# Designing a minibinder against a Sourvirus helix-turn-helix protein

The target was a helix-turn-helix DNA binding domain protein from an unclassified Sourvirus.

Target sequence: MTRQSYVEGQGELLRARRNYMGLDPVDLAELLGFNADSGAQHVKKIERNQKDCPEAVFTRVAELTRAFDVIVDDLIEDWETNGAPEVMPIVRGCDPLYRAAAGRAAVEYGNITPIIVGGDQPQTARKAG

Starting binder: MKLEDFIDPEEERELAENHPEPAALLESFVASYRGSTSPSVEAFVRSVVEGYLEEFLGSRRRR

Predicted complex (target, then binder):
Amino acid sequence: MTRQSYVEGQGELLRARRNYMGLDPVDLAELLGFNADSGAQHVKKIERNQKDCPEAVFTRVAELTRAFDVIVDDLIEDWETNGAPEVMPIVRGCDPLYRAAAGRAAVEYGNITPIIVGGDQPQTARKAG
Amino acid sequence: MKLEDFIDPEEERELAENHPEPAALLESFVASYRGSTSPSVEAFVRSVVEGYLEEFLGSRRRR
């Protein structure tokens, strides 16, 4: 009876932790090692309680939340001690946890401008008309 | 820390030759952490550098 490998009914808490970290379902799926093609949908089903959450996944998300907080705190402390960059690159290929934590830290610290980095022709895209 | 701590000279040259504006931005970004000794900050910077290389140089980085 109590030997379940799954956690029942905890999808809303999982979603709250994901939202706290500022991760979308694709990002969380990547951090959990889910299949790239279907992982985001799998995350969504768990969050809606349409699938039970494996206990290991539930535990891992709690661990990610703690790691997120540490990264945010460490970045802010480093910036306060050593000076902050004026510009923060937002890079798609960056680890999603670090990207999300850096975004949080930049907002909390202030005076840091995010810049989206990708592709070779961003300026011509604005002309698209 | 310095950009050279995270990429080899050939990667740095290829980035600078083919994507000079992103390369300059990355170099400046990494240089802003010159005095840092925090492992979490180094991991963050490494993640950004690796993301740049994947975005602009693709899978050629595999070693």

All structures and outcomes here were computed, not measured.

## Trial 1: S32L+V41N

The binder's S32, in helix 2, rested against target P85, and its V41, in helix 3, against target L75 and D78. S32L+V41N amounted to a large downgrade in predicted binding. No reliable complex emerged. A polar amide may have suited the leucine surface poorly, but the two changes were not separated.

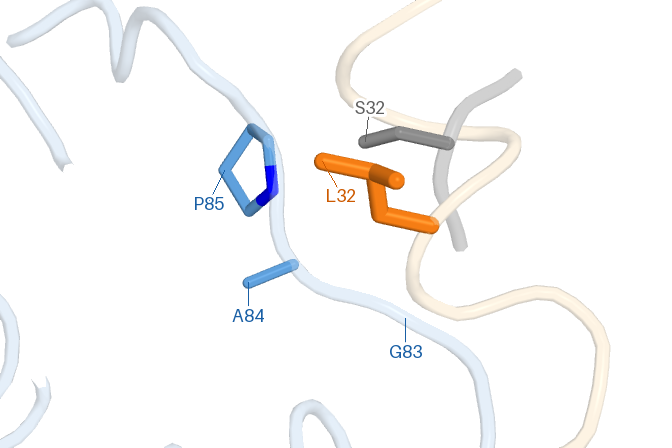
S32L beside target G83, A84 and P85, with the old side chain gray, the new one orange and target residues blue. Only one of the repeated predictions is pictured each time, with dashes for its possible hydrogen bonds; the text counts only contacts that most of the models share.

## Trial 2: S40A+S47D

In binder helix 3, S40 touched and hydrogen-bonded to target D74, while S47 hydrogen-bonded to the backbone of target D95. Applied to the running best, S40A+S47D disfavored predicted binding. The binder's placement became uncertain. Losing both hydroxyls, or adding negative charge near D95, could have been responsible.

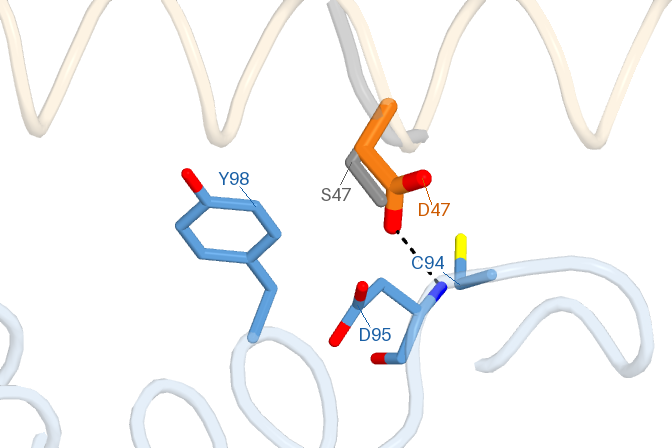
S47D beside target C94, D95 and Y98.

## Trial 3: G51S

G51, in binder helix 3, grazed target loop residues V91, G93 and C94. The binder bearing G51S underperformed the running best in the prediction. Serine packed against all three and hydrogen-bonded to the G93 and C94 backbones, while contacts shifted at binder positions 33, 38, 40 and 41. Accommodating a side chain here may have displaced the binder, outweighing the added bonds.

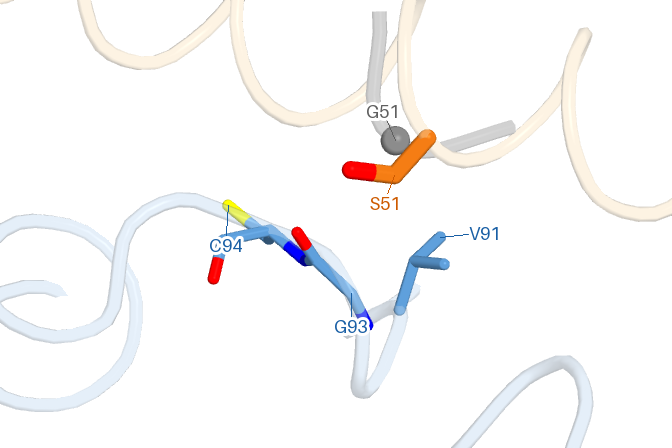
G51S beside target V91, G93 and C94.

## Trial 4: G35S+G51Y

The binder's loop residue G35 brushed target N82, and G51 lay lightly against target V91, G93 and C94. Swapping in G35S+G51Y left a weaker predicted binder. It had no dependable pose. Tyrosine plausibly crowded a site where even serine was unfavorable, although G35S may have contributed.

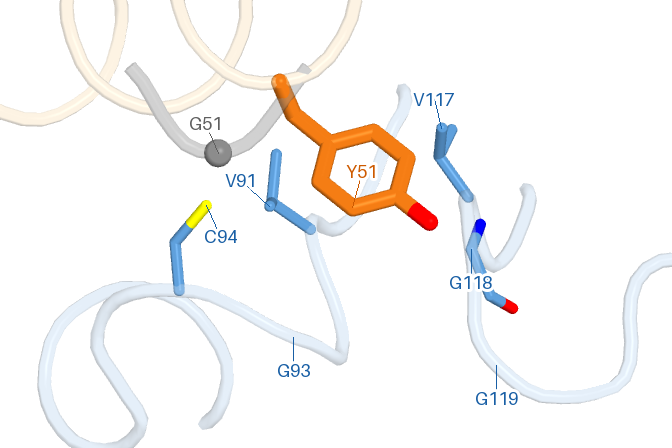
G51Y beside target V91, G93, C94 and V117 to G119.

## Trial 5: V48R

V48, in binder helix 3, made marginal contact with target P89, V91 and C94. V48R counted as a downgrade to modelled binding. The complex could not be placed with confidence, perhaps because a long, charged side chain fitted poorly among these largely nonpolar neighbors.

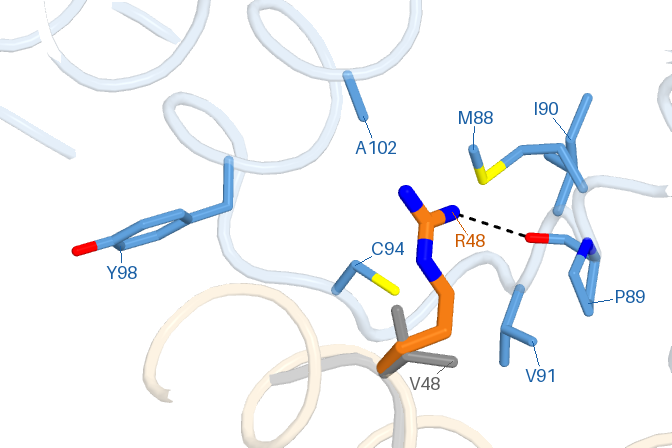
V48R near target residues including P89, V91 and C94.

## Trial 6: F44I

The ring of F44, in binder helix 3, nestled among target L75, M88, Y98 and A102. In the running best, F44I was predicted to disfavor binding. No trustworthy arrangement resulted. Isoleucine is also hydrophobic, so the pocket probably needed the reach and shape of the ring.

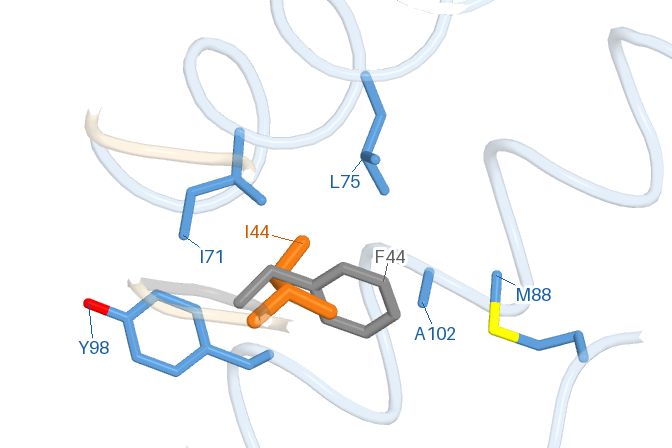
F44I beside target I71, L75, M88, Y98 and A102.

## Trial 7: S40R

The binder's S40 contacted only target D74, through packing and a hydrogen bond. The binder bearing S40R outperformed the running best in the calculation and replaced it. Arginine formed a salt bridge with D74 and lay against V70, I71 and D74 on the target helix, while binder L25 gained contact with target V87. A positive tip on a long aliphatic stem apparently suited an acid with hydrophobic neighbors.

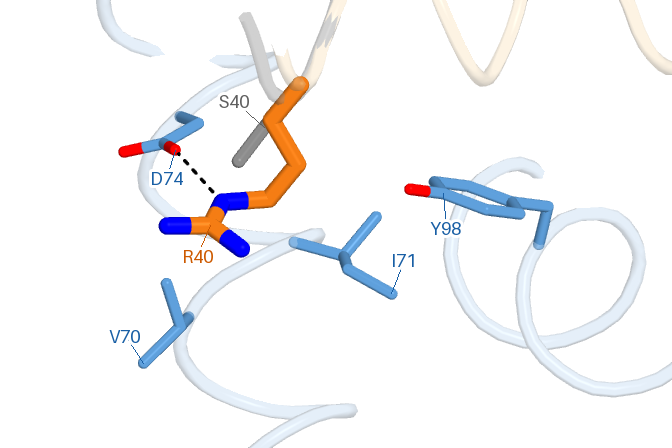
S40R beside target V70, I71, D74 and Y98.

## Trial 8: F29M

F29, in binder helix 2, covered target P85, M88 and P89. Swapping in F29M weakened predicted binding. Methionine retained only P89, although binder L25 picked up target I115. The flexible chain seemingly could not replace a broad aromatic face.

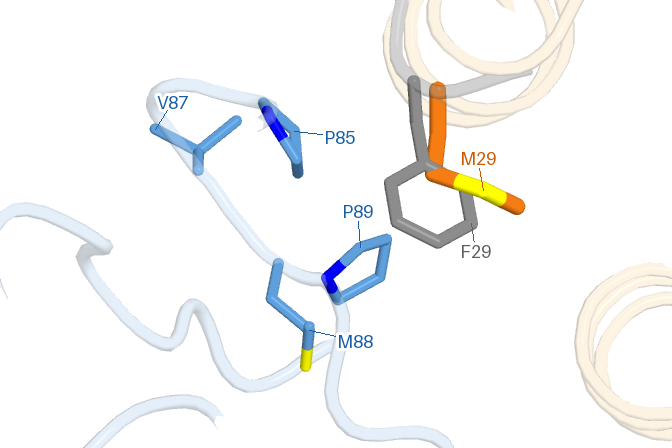
F29M beside target P85, V87, M88 and P89.

## Trial 9: S47F+E55Y

In binder helix 3, S47 hydrogen-bonded to the target's D95 backbone, and E55 then rested on target G118. S47F+E55Y represented a predicted downgrade. F47 packed against target C94, D95 and Y98 without that bond, and Y55 against target V117 and G118. However, binder Y52 lost target V91 and binder F56 lost V117, suggesting that the new rings disturbed existing packing.

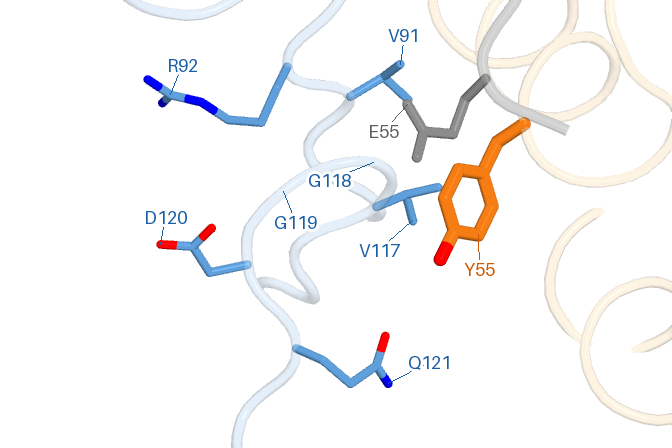
E55Y beside target V91, R92 and V117 to Q121.

## Trial 10: Y33F+S59R

Y33, in binder helix 2, hydrogen-bonded to target W79 and touched P85; the binder's loop residue S59 had no lasting target contact. Applied together, Y33F+S59R favored predicted binding, and both were carried forward. F33 packed against W79 and P85, binder E55 gained target V91, and R59 found no steady partner. Nonpolar contact with tryptophan may have been worth more than the hydrogen bond, but neither change was tested alone.

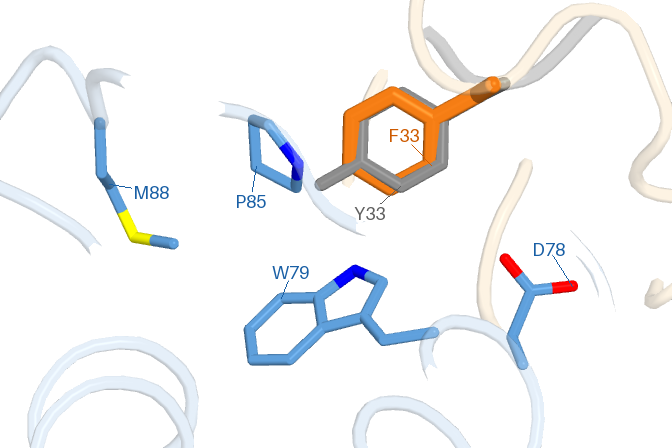
Y33F beside target D78, W79, P85 and M88.

## Trial 11: Y52F

Y52, in binder helix 3, leaned on target P89, V91 and V117. The binder bearing Y52F was predicted to perform much like the running best, so tyrosine stayed. Phenylalanine kept the same partners, implying that the hydroxyl added little.

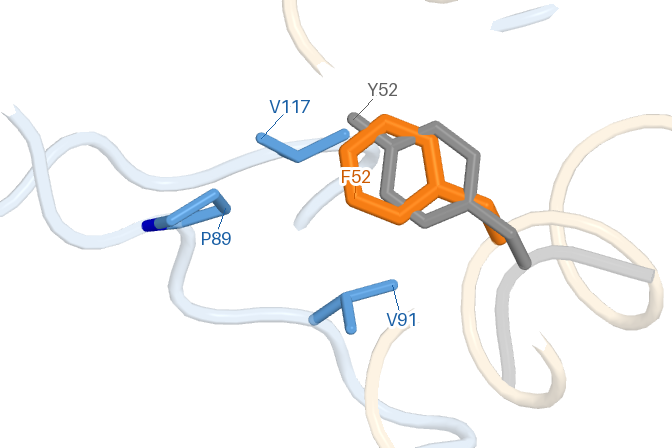
Y52F beside target P89, V91 and V117.

## Trial 12: V41A

The binder's V41 pressed against L75 and D78 on the target helix. Swapping in V41A gave a stronger predicted binder, which became the running best. Alanine only skimmed those residues, but binder L25 and V48 now packed against target P89, and binder S38 against D78. The smaller side chain probably let the surrounding surfaces settle closer.

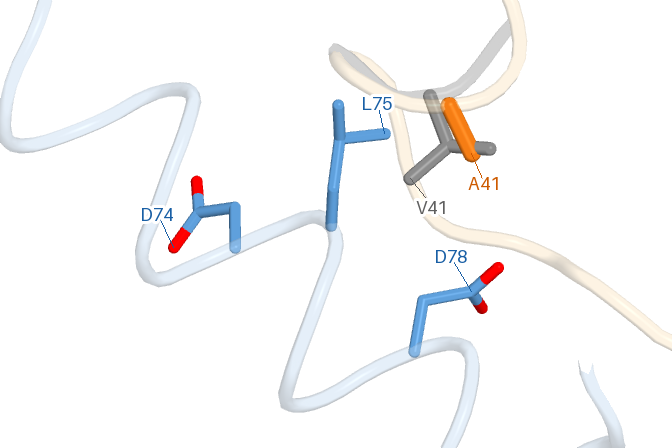
V41A beside target D74, L75 and D78.

## Trial 13: R40K+E55N

The binder's R40 spanned target V70, I71 and D74, pairing with the acid. Its E55 by now touched target V91 and G118, formed a salt bridge with R92 and hydrogen-bonded to the G119 backbone. R40K+E55N was a large downgrade to computed binding. Lysine kept only the packing against V70 and D74, and asparagine made just glancing contacts. Losing both salt bridges likely mattered, though each change's share was unresolved.

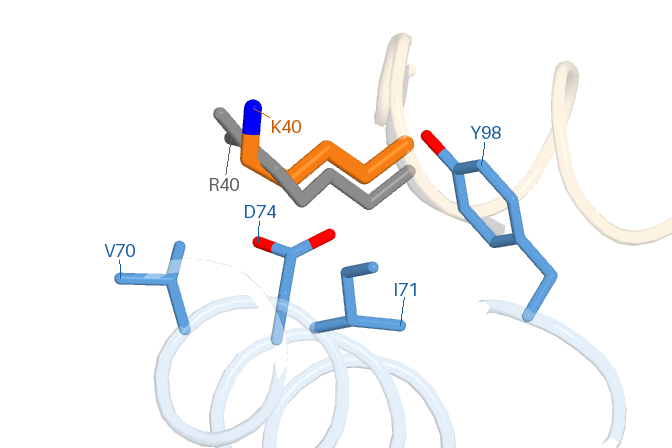
R40K beside target V70, I71, D74 and Y98.

## Trial 14: F44V+E55S

The binder's F44 occupied the pocket of target L75, M88, Y98 and A102, while E55 engaged target V91, R92, G118 and G119. Applied to the running best, F44V+E55S disfavored modelled binding. Valine reached only L75 and Y98, serine scarcely met the target, and binder Y52 lost target P89. Both replacements appeared too short to preserve the original interactions.

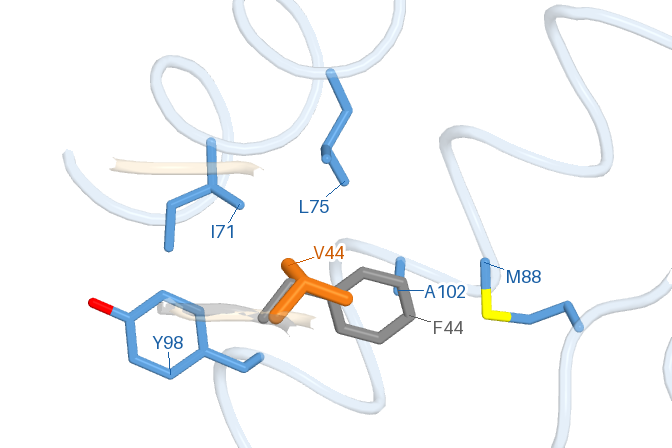
F44V beside target I71, L75, M88, Y98 and A102.

## Trial 15: A41F+Y52M

The binder's A41 sat lightly by target L75 and D78, and Y52 rested on target P89 and V117. The binder bearing A41F+Y52M fell far below the running best in predicted binding. Its position on the target was unresolved. Crowding at 41 would fit the earlier advantage of alanine over valine, but losing the ring at 52 could also have hurt.

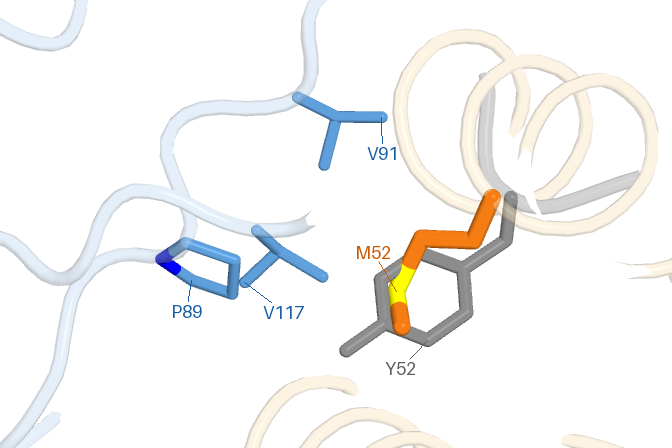
Y52M beside target P89, V91 and V117.

## Trial 16: S38Y

S38, in the binder loop before helix 3, was tucked against target D78. Swapping in S38Y left a much weaker predicted binder. With no reliable complex, contacts could not explain the loss, though tyrosine may have been too bulky so near the target helix.

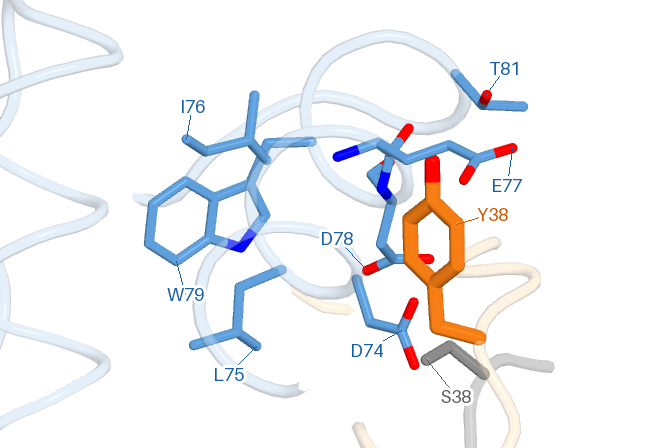
S38Y, laid onto the earlier design's pose, beside target D74 to W79 and T81.

## Trial 17: A43G

The methyl group of A43, in binder helix 3, touched target Y98. A43G was roughly neutral for predicted binding and was not kept. Glycine hardly reached Y98, but binder S47 gained packing there, possibly offsetting the loss.

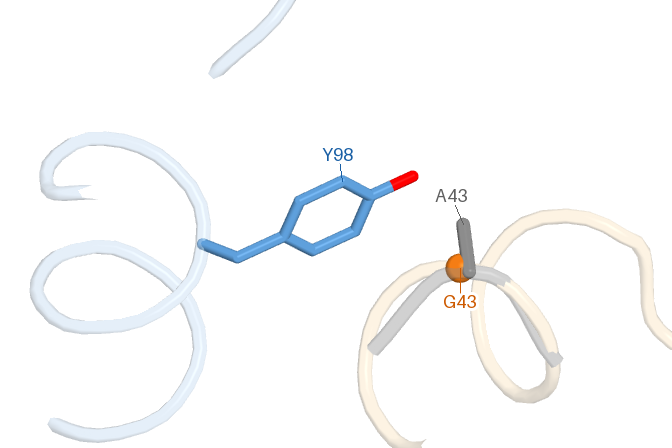
A43G beside target Y98.

## Trial 18: S32R+G51A

The binder's S32 lay against target P85, and G51 just met target V91, G93 and C94. Applied to the running best, S32R+G51A strongly disfavored predicted binding. No convincing pose was found. Either enlargement could have caused crowding, as no larger residue at either position had appeared in an improved design.

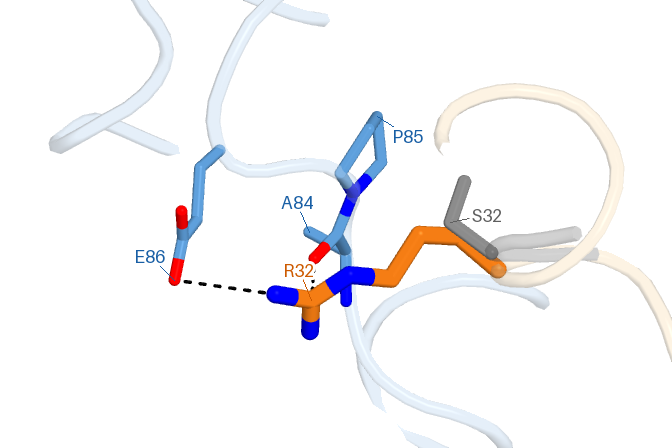
S32R beside target A84, P85 and E86.

## The final design

The overall best came from trial 12 and carried Y33F+S40R+V41A+S59R. It was predicted to bind far better than the starting design, with a confidently modelled interface.

Final binder: MKLEDFIDPEEERELAENHPEPAALLESFVASFRGSTSPRAEAFVRSVVEGYLEEFLGRRRRR

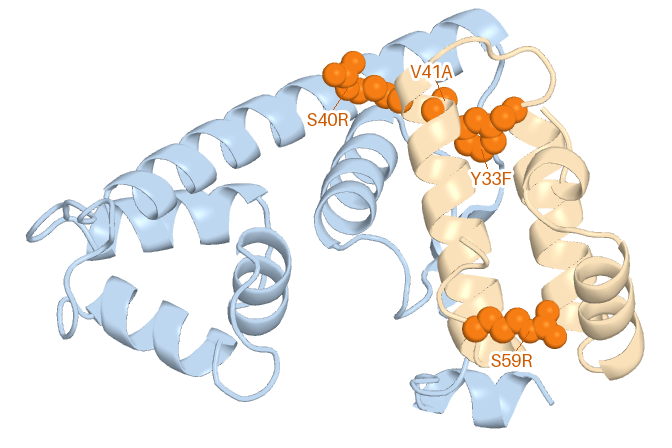
The final complex, with the target pale blue, the binder pale orange and side chains that differ from the start as orange spheres.

## What the predictions favored

The predictions favored aromatic binder residues over the target's nonpolar surface: F44 among target L75, M88, Y98 and A102; F29 across target P85, M88 and P89; and tyrosine or phenylalanine at 52 against target P89 and V117. Binder F33 fitted target W79 and P85, although its benefit was not separated from S59R. Binder L25, V48 and F56 extended this hydrophobic face.

Around it, the preferred design used long, charged side chains, pairing binder R40 with target D74 and binder E55 with target R92. Binder serines 36 and 47 supplied hydrogen bonds to target D78 and the D95 backbone, respectively.

Close approaches favored small binder residues: alanine at 41, glycine at 51, serine at 38 and, less certainly, serine at 32. Position 43 accepted alanine or glycine. The predictions argued against adding bulk at the tight sites, placing arginine at 48, removing the rings at 29 and 44, or giving up the salt bridges.